A loop glycine, with no side chain to shield its backbone, sits between an arginine and a leucine on the surface of bacterial large ribosomal subunit protein uL22. This loop, with nearby helices and a strand, forms the site for the nanobody designed here. All structures and effects on binding described below come from computational prediction, not from laboratory measurement.

Target sequence: MEKTTVKAQSKYLRQSPYKMRLVLNLIRGLDVQDALNVLTFTKRKAATEIKQLLESAIANAEANYNLDSSDLYISKAIANEGPTLKRFRPRARGRAGRINKRTTHLLIELESVSE

Starting nanobody: EVQLVESGGRLVRTGGSLRLSCAASGFTFSDFTMGWFRQAPGKEREVVAAISSGEGLTWHADFVKGRFTISRDNAKNTVYLQMNSLKPEDTAVYYCAANGYGRGGRAERYWGQGTQVTVSS

Predicted starting complex, target first:
């Protein structure tokens, strides 16, 4: 009956929100062990960033809330658009080219409550 | 009422092929990520394959990569697992699962009852 929510966030990740959401959609709602398995064997840069944040959230749940990771699942997994980074790319013929790099704010929440 | 009903599990010989189906009702199927899990006797349940909502991004565990293919048909509210080149270690109960958003943005998870796949030597 008691519900505990553990949050973790990474901001300004150099991956587009679209690329992040592709991976988040695969893991949302999974137990953390299953999610770690999916992320470990997903060969995408986005999966690395998401795995690192998930591991941090699990460690926080264990260390600061005395929760057993075997009882945790991903209750939220959200990629919000952060600032667009504008970069100058030199061109061989003296014309400047702009490259817009999308960034992502990543949020993961874990819960341990049985229903 | 949410229902996930797996079908297609049976006894097959090593090297054989099998297609599992999971018919879903009681929720907006196209909004949910669908997955297949399996549990062999004496082992923990493990994720086999997943297919996201929307764009249909697929993921397959390395132990089945190249042999199993997940797919979905949103018009029929059905997710499939095509299983080729079956091995005895693929013997397990296979479960269909659905993951999506519930009220308040919280994840919802639903499971089927499972279908037995047995691969003989």
């Amino acid at each position: 009956m008691e519900k505990t929510t553990v949050k973790a966030q990474s901001k300004y990740l150099r991956q587009s929100p679209y690329k992040m959401r592709l991976v988040l959609n695969l893991i949302r709602g999974l137990d953390v062990q299953d999610a770690l398995n999916v992320l470990t064997f997903t060969k995408r840069k986005a999966a690395t960033e998401i795995k690192q944040l998930l591991e941090s959230a699990i460690a926080n749940a264990e260390a600061n809330y005395n929760l057993d990771s075997s009882d945790l699942y991903i209750s939220k997994a959200i990629a919000n658009e952060g600032p667009t980074l504008k970069r100058f790319r030199p061109r061989a013929r003296g014309r400047a080219g702009r490259i817009n790099k999308r960034t992502t704010h990543l949020l993961i929440e874990l819960e341990s409550v049985s229903e | 009422e949410v229902q996930l009903v797996e079908s297609g599990g049976r006894l097959v010989r090593t090297g054989g092929s099998l297609r599992l189906s999971c018919a879903a009702s009681g929720f907006t199927f196209s909004d949910f990520t669908m997955g297949w899990f399996r549990q062999a006797p004496g082992k923990e349940r493990e994720v086999v394959a997943a297919i996201s909502s929307g764009e249909g991004l697929t993921w397959h565990a390395d132990f089945v990569k190249g042999r199993f293919t997940i797919s979905r048909d949103n018009a029929k509210n059905t997710v499939y697992l095509q299983m080729n080149s079956l091995k005895p270690e693929d013997t397990a109960v296979y479960y269909c699962a659905a993951n999506g958003y519930g009220r308040g943005g919280r994840a919802e998870r639903y499971w089927g009852q499972g279908t037995q796949v047995t691969v003989s030597s």

Residues are numbered sequentially along each chain, not by an antibody scheme.

The first candidate changes Asn99 to Phe in the binder's third binding loop, CDR3, where the asparagine rests on target Gly29. Judged against the starting design, the change confers greatly improved predicted binding. The phenylalanine covers target Leu30 as well as Gly29, while binder Trp59 gains contact with target Asn37, and binder Gly104 and Arg106 with target Lys76. A flat, nonpolar ring probably suits the bare glycine and its leucine neighbour better than a small amide does. Phe99 is carried forward.

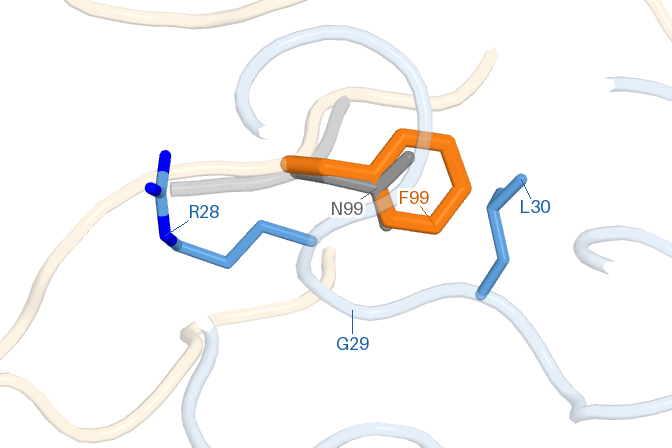
Asn99 to Phe beside target Arg28, Gly29 and Leu30, with the old side chain gray, the new one orange and target residues blue. Throughout, dashed lines are the polar contacts of just the one model drawn; the text counts only contacts that most of the models share.

Also in CDR3, Tyr101 to Gln replaces a ring that lies against target Arg28 and hydrogen bonds to both that residue and the backbone of Ala77. Predicted binding by this candidate surpasses that of the best design so far. Glutamine keeps the Arg28 interactions but gives up Ala77, and binder Arg106 leaves target Lys76, so the contacts do not explain the gain. Gln101 is kept.

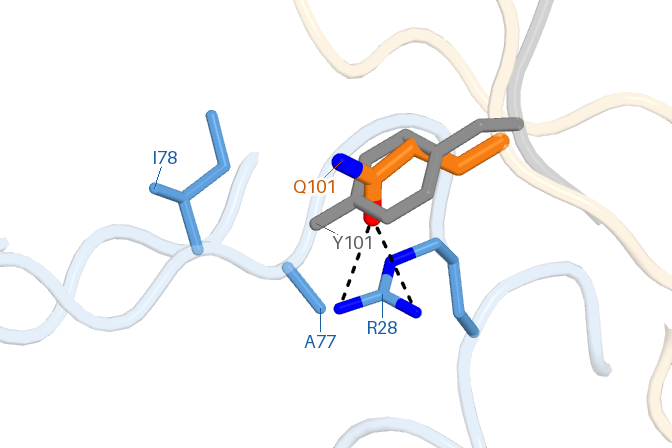
Tyr101 to Gln, with target Arg28, Ala77 and Ile78.

Thr58 to Arg alters a CDR2 residue that has no lasting contact with the target. This candidate and the best design so far are predicted to bind about equally. Arginine finds no stable partner either, which probably explains the indifference, and Thr58 stays.

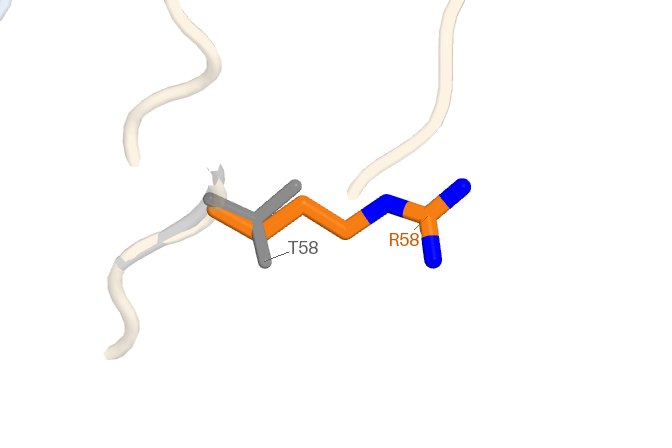
Thr58 to Arg, with no target residue near enough to be drawn.

Phe99 to Tyr adds a hydroxyl to the binder ring that covers target Gly29 and Leu30. According to the prediction, this makes the binder about as good at holding the target as before. Tyrosine touches target Ile27 and Leu30 and hydrogen bonds to the Leu26 backbone, but binder Gln101 loses target Arg28. Gains and losses may cancel, and Phe99 remains.

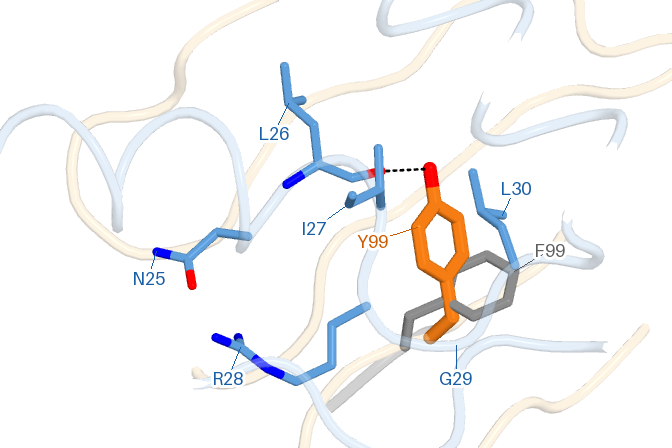
Phe99 to Tyr, with the target stretch from Asn25 to Leu30.

Ala107 to Gly removes a methyl group from a CDR3 residue that fits against target Arg28 and Ser75 and forms a backbone-to-backbone hydrogen bond with the latter. Relative to the best design so far, the change confers greatly diminished predicted binding. The hydrogen bond survives, but the packing does not. The methyl likely fills a small space, and glycine may also loosen the loop. Ala107 is retained.

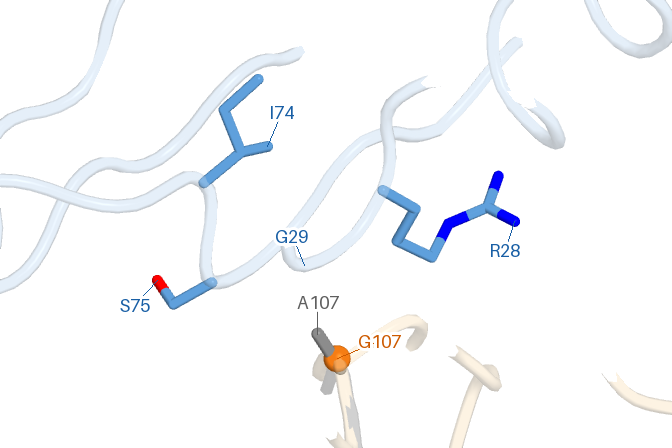
Ala107 to Gly, with target Arg28, Gly29, Ile74 and Ser75.

Phe99 to Gly takes away the binder side chain lying over target Gly29 and Leu30. Computed binding trails that of the best design so far by a wide margin. Glycine only grazes target Asn25, the nanobody shifts on the target, and binder Thr33 and Arg45 lose, respectively, a hydrogen bond to target Asn25 and a salt bridge to Asp31. Since Phe and Tyr both serve here, a large ring seems to help seat the binder. The change is dropped.

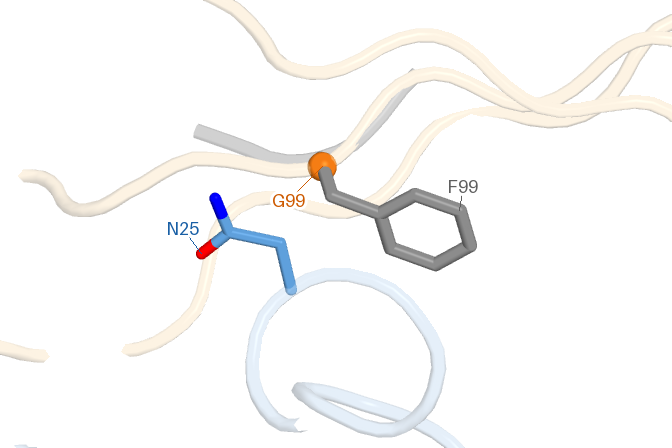
Phe99 to Gly near target Asn25, with the old binder laid onto the new pose.

In CDR1, Thr33 to Asn exchanges a residue that hydrogen bonds to the backbone of target Asn25. Set beside the best design so far, the candidate is expected to bind much more weakly. Asparagine bonds to the same backbone, yet binder Leu57 loses target Leu26, binder Trp59 loses target Asn37, and binder Gln101 loses its hydrogen bond to target Arg28. Threonine's compact, branched shape may support the surrounding fit, and it stays.

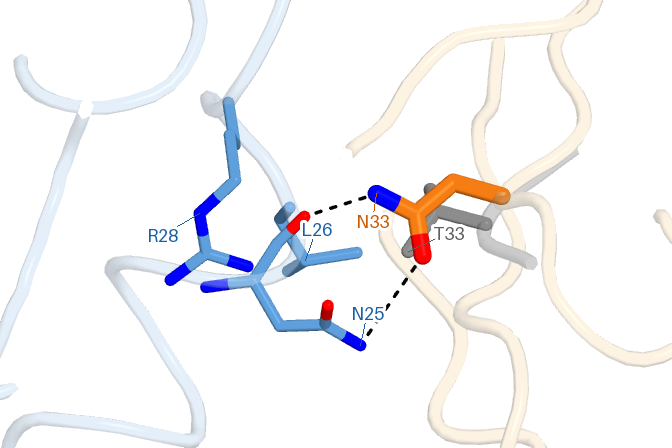
Thr33 to Asn, with target Asn25, Leu26 and Arg28.

Leu57 to Tyr concerns a CDR2 side chain that leans on target Leu26 and Arg44. The prediction leaves the binder neither clearly better nor worse at holding the target. Tyrosine preserves these contacts and adds a hydrogen bond to Arg44, perhaps worth little where water can compete. Leu57 remains.

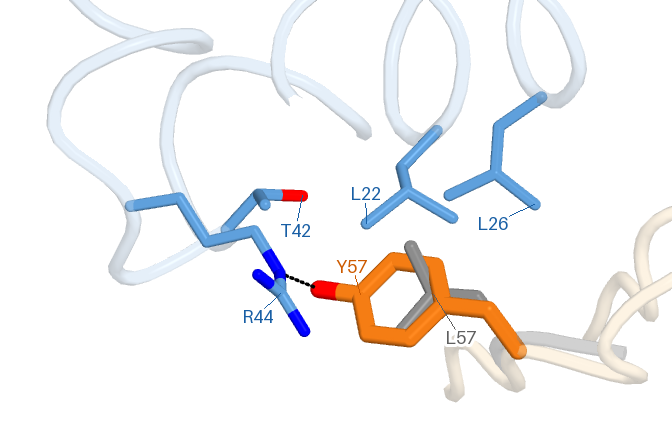
Leu57 to Tyr, with target Leu22, Leu26, Thr42 and Arg44.

Ala107 to His places a ring where the binder's alanine touches target Arg28 and Ser75 and pairs with the Ser75 backbone. Judged against the best design so far, it confers much poorer modelled binding. Histidine lies against target Gly29 and Tyr73 instead, and the backbone bond is gone. The ring is probably too bulky to let CDR3 approach the strand, and it is not adopted.

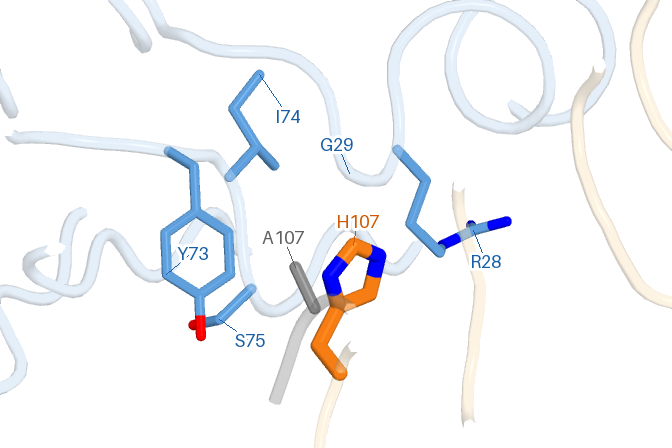
Ala107 to His near target Gly29, Tyr73 and Ser75, with the old binder laid onto the new pose.

Arg109 to Tyr replaces a CDR3 residue that forms a salt bridge with target Asp31, hydrogen bonds to the Gly29 backbone and rests on Gly29 and Tyr73. Predicted binding falls far behind that of the best design so far. The candidate cannot be placed reliably on the target, so its contacts are unknown. Losing the charge that pairs with Asp31 is a plausible cause, and Arg109 is retained.

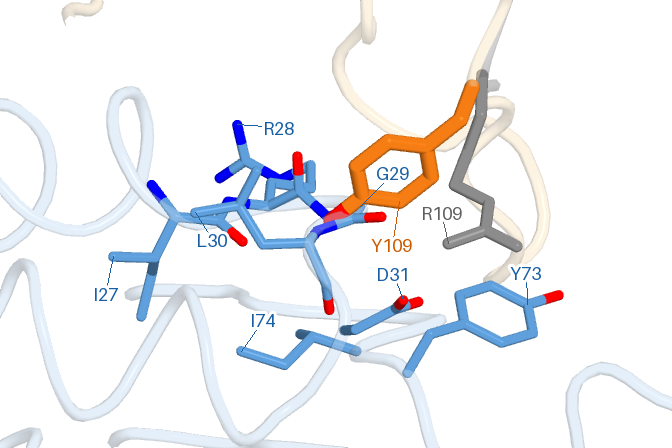
Arg109 to Tyr near target Gly29, Asp31 and Tyr73, with the candidate laid onto the earlier design's pose.

Leu57 to Ile moves the branch point of the binder side chain that meets target Leu26 and Arg44. The candidate and the best design so far are computed to bind about the same. Isoleucine keeps only Arg44, suggesting that contact with Leu26 from this position matters little. The change is set aside.

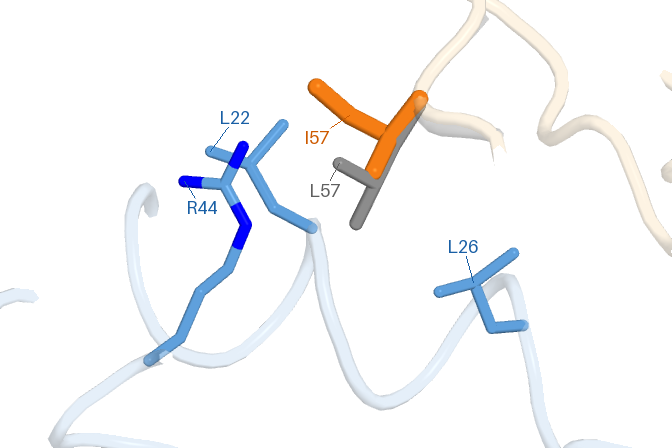
Leu57 to Ile, with target Leu22, Leu26 and Arg44.

Ala107 to Gln lengthens the binder residue that sits against target Arg28 and is backbone-bonded to Ser75. According to the prediction, this makes the binder worse at holding the target. Glutamine touches target Arg28, Gly29 and Ser75, but the backbone bond disappears, as does the one from binder Gly104 to target Lys76. The extra length apparently disturbs the loop's fit along the strand, so Ala107 stays.

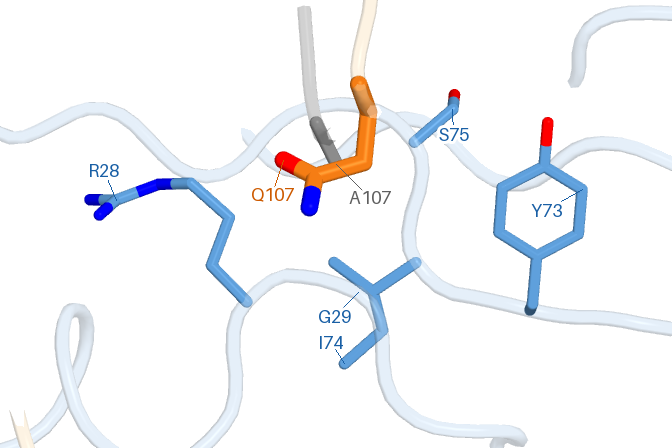
Ala107 to Gln, with target Arg28, Gly29, Tyr73 and Ser75.

Gly105 to Gln adds a side chain to a CDR3 position that only brushes target Ser75, Lys76 and Ile78. Compared with the best design so far, it confers essentially no change in predicted binding. Glutamine settles against target Ile78, while binder Gln101 loses its hydrogen bond to target Arg28. There seems to be room here but little to gain from glutamine, and Gly105 remains.

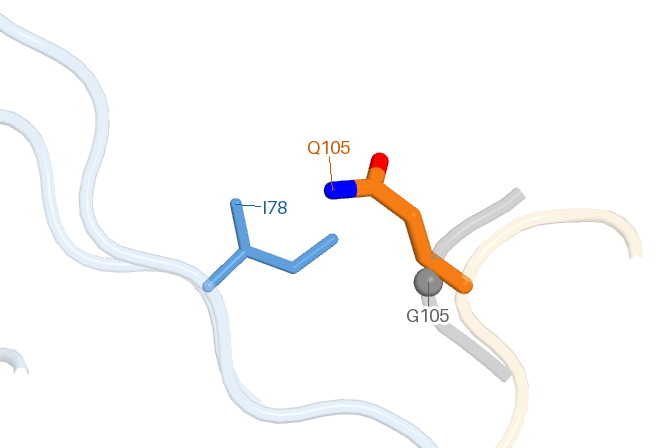
Gly105 to Gln, with target Ile78.

In CDR2, Ala50 to Leu enlarges a residue that makes only glancing contact with target Leu26. Modelled binding exceeds that of the best design so far. Leucine reaches target Leu26, Leu30 and Val38, and burying this hydrophobic patch likely accounts for the gain, which comes even though binder Gln101 loses its hydrogen bond to target Arg28. Leu50 is carried forward.

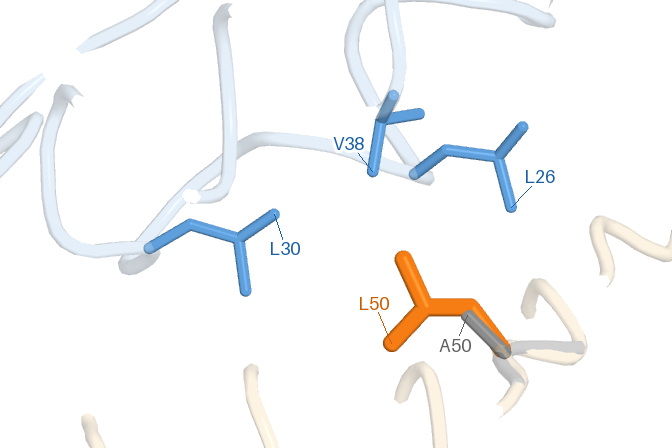
Ala50 to Leu, with target Leu26, Leu30 and Val38.

With Leu50 in place, Leu57 to Ile again alters the binder residue touching target Leu26 and Arg44. This candidate and the best design so far are expected to bind similarly. Isoleucine merely skims target Leu22, Leu26 and Arg44, a further sign that close packing here is probably dispensable. Leu57 stays.

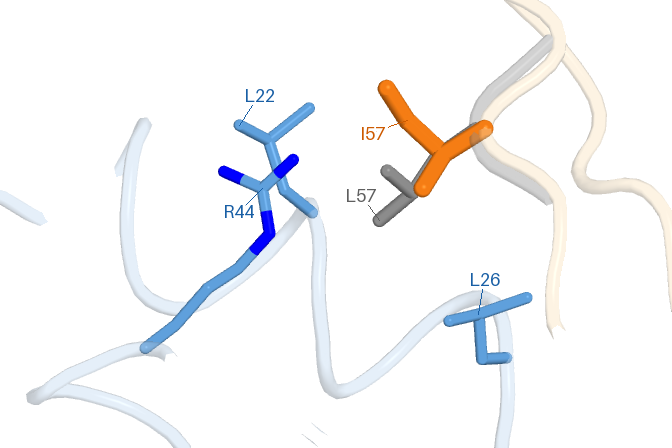
Leu57 to Ile, beside target Leu22, Leu26 and Arg44.

Ala107 to Arg puts a long, charged side chain on the binder residue that touches target Ser75 and bonds to its backbone. By the prediction, the binder becomes worse at holding the target. Arginine forms a salt bridge with target Asp31, hydrogen bonds to the Gly29 backbone and touches Tyr73. However, the Ser75 bond is lost, along with that from binder Gly104 to target Lys76, and the new interactions apparently cannot make up for them. The change is not kept.

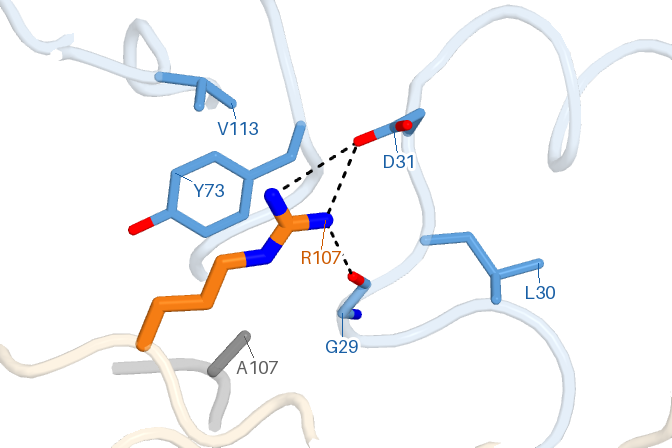
Ala107 to Arg near target Gly29, Asp31 and Tyr73, with the old binder laid onto the new pose.

The best design overall combines Ala50 to Leu, Asn99 to Phe and Tyr101 to Gln. It is predicted to bind far better than the starting nanobody, and its interface is modelled with confidence.

Final sequence: EVQLVESGGRLVRTGGSLRLSCAASGFTFSDFTMGWFRQAPGKEREVVALISSGEGLTWHADFVKGRFTISRDNAKNTVYLQMNSLKPEDTAVYYCAAFGQGRGGRAERYWGQGTQVTVSS

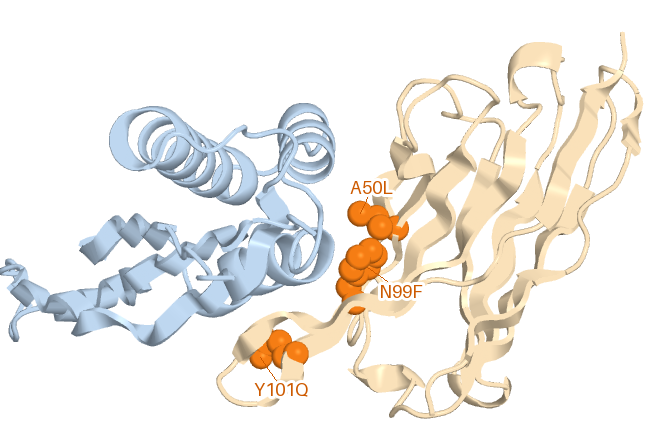
The whole final complex, with the target pale blue, the binder pale orange and the side chains that differ from the start as orange spheres.

Against this target, the predictions favor covering nonpolar surface while preserving close backbone contact with the strand. Binder position 99 does best with an aromatic ring, Phe or Tyr, over the target's Gly29 and Leu30 loop, and position 50 with a hydrophobic side chain such as leucine that reaches target Leu26, Leu30 and Val38. Binder position 107 favors alanine, which packs against target Ser75 yet still allows the backbones to pair. Arginine is preferred to tyrosine at binder position 109, opposite target Asp31, and threonine to asparagine at 33, opposite target Asn25. Glutamine is preferred to tyrosine at 101, for reasons that remain unclear.

Binder positions 57, 58 and 105 tolerate the changes tried without predicted benefit. The predictions argue against glycine at 99 or 107, against giving up the charge pairing at 109, and against larger side chains at 107, even one that brings a new salt bridge.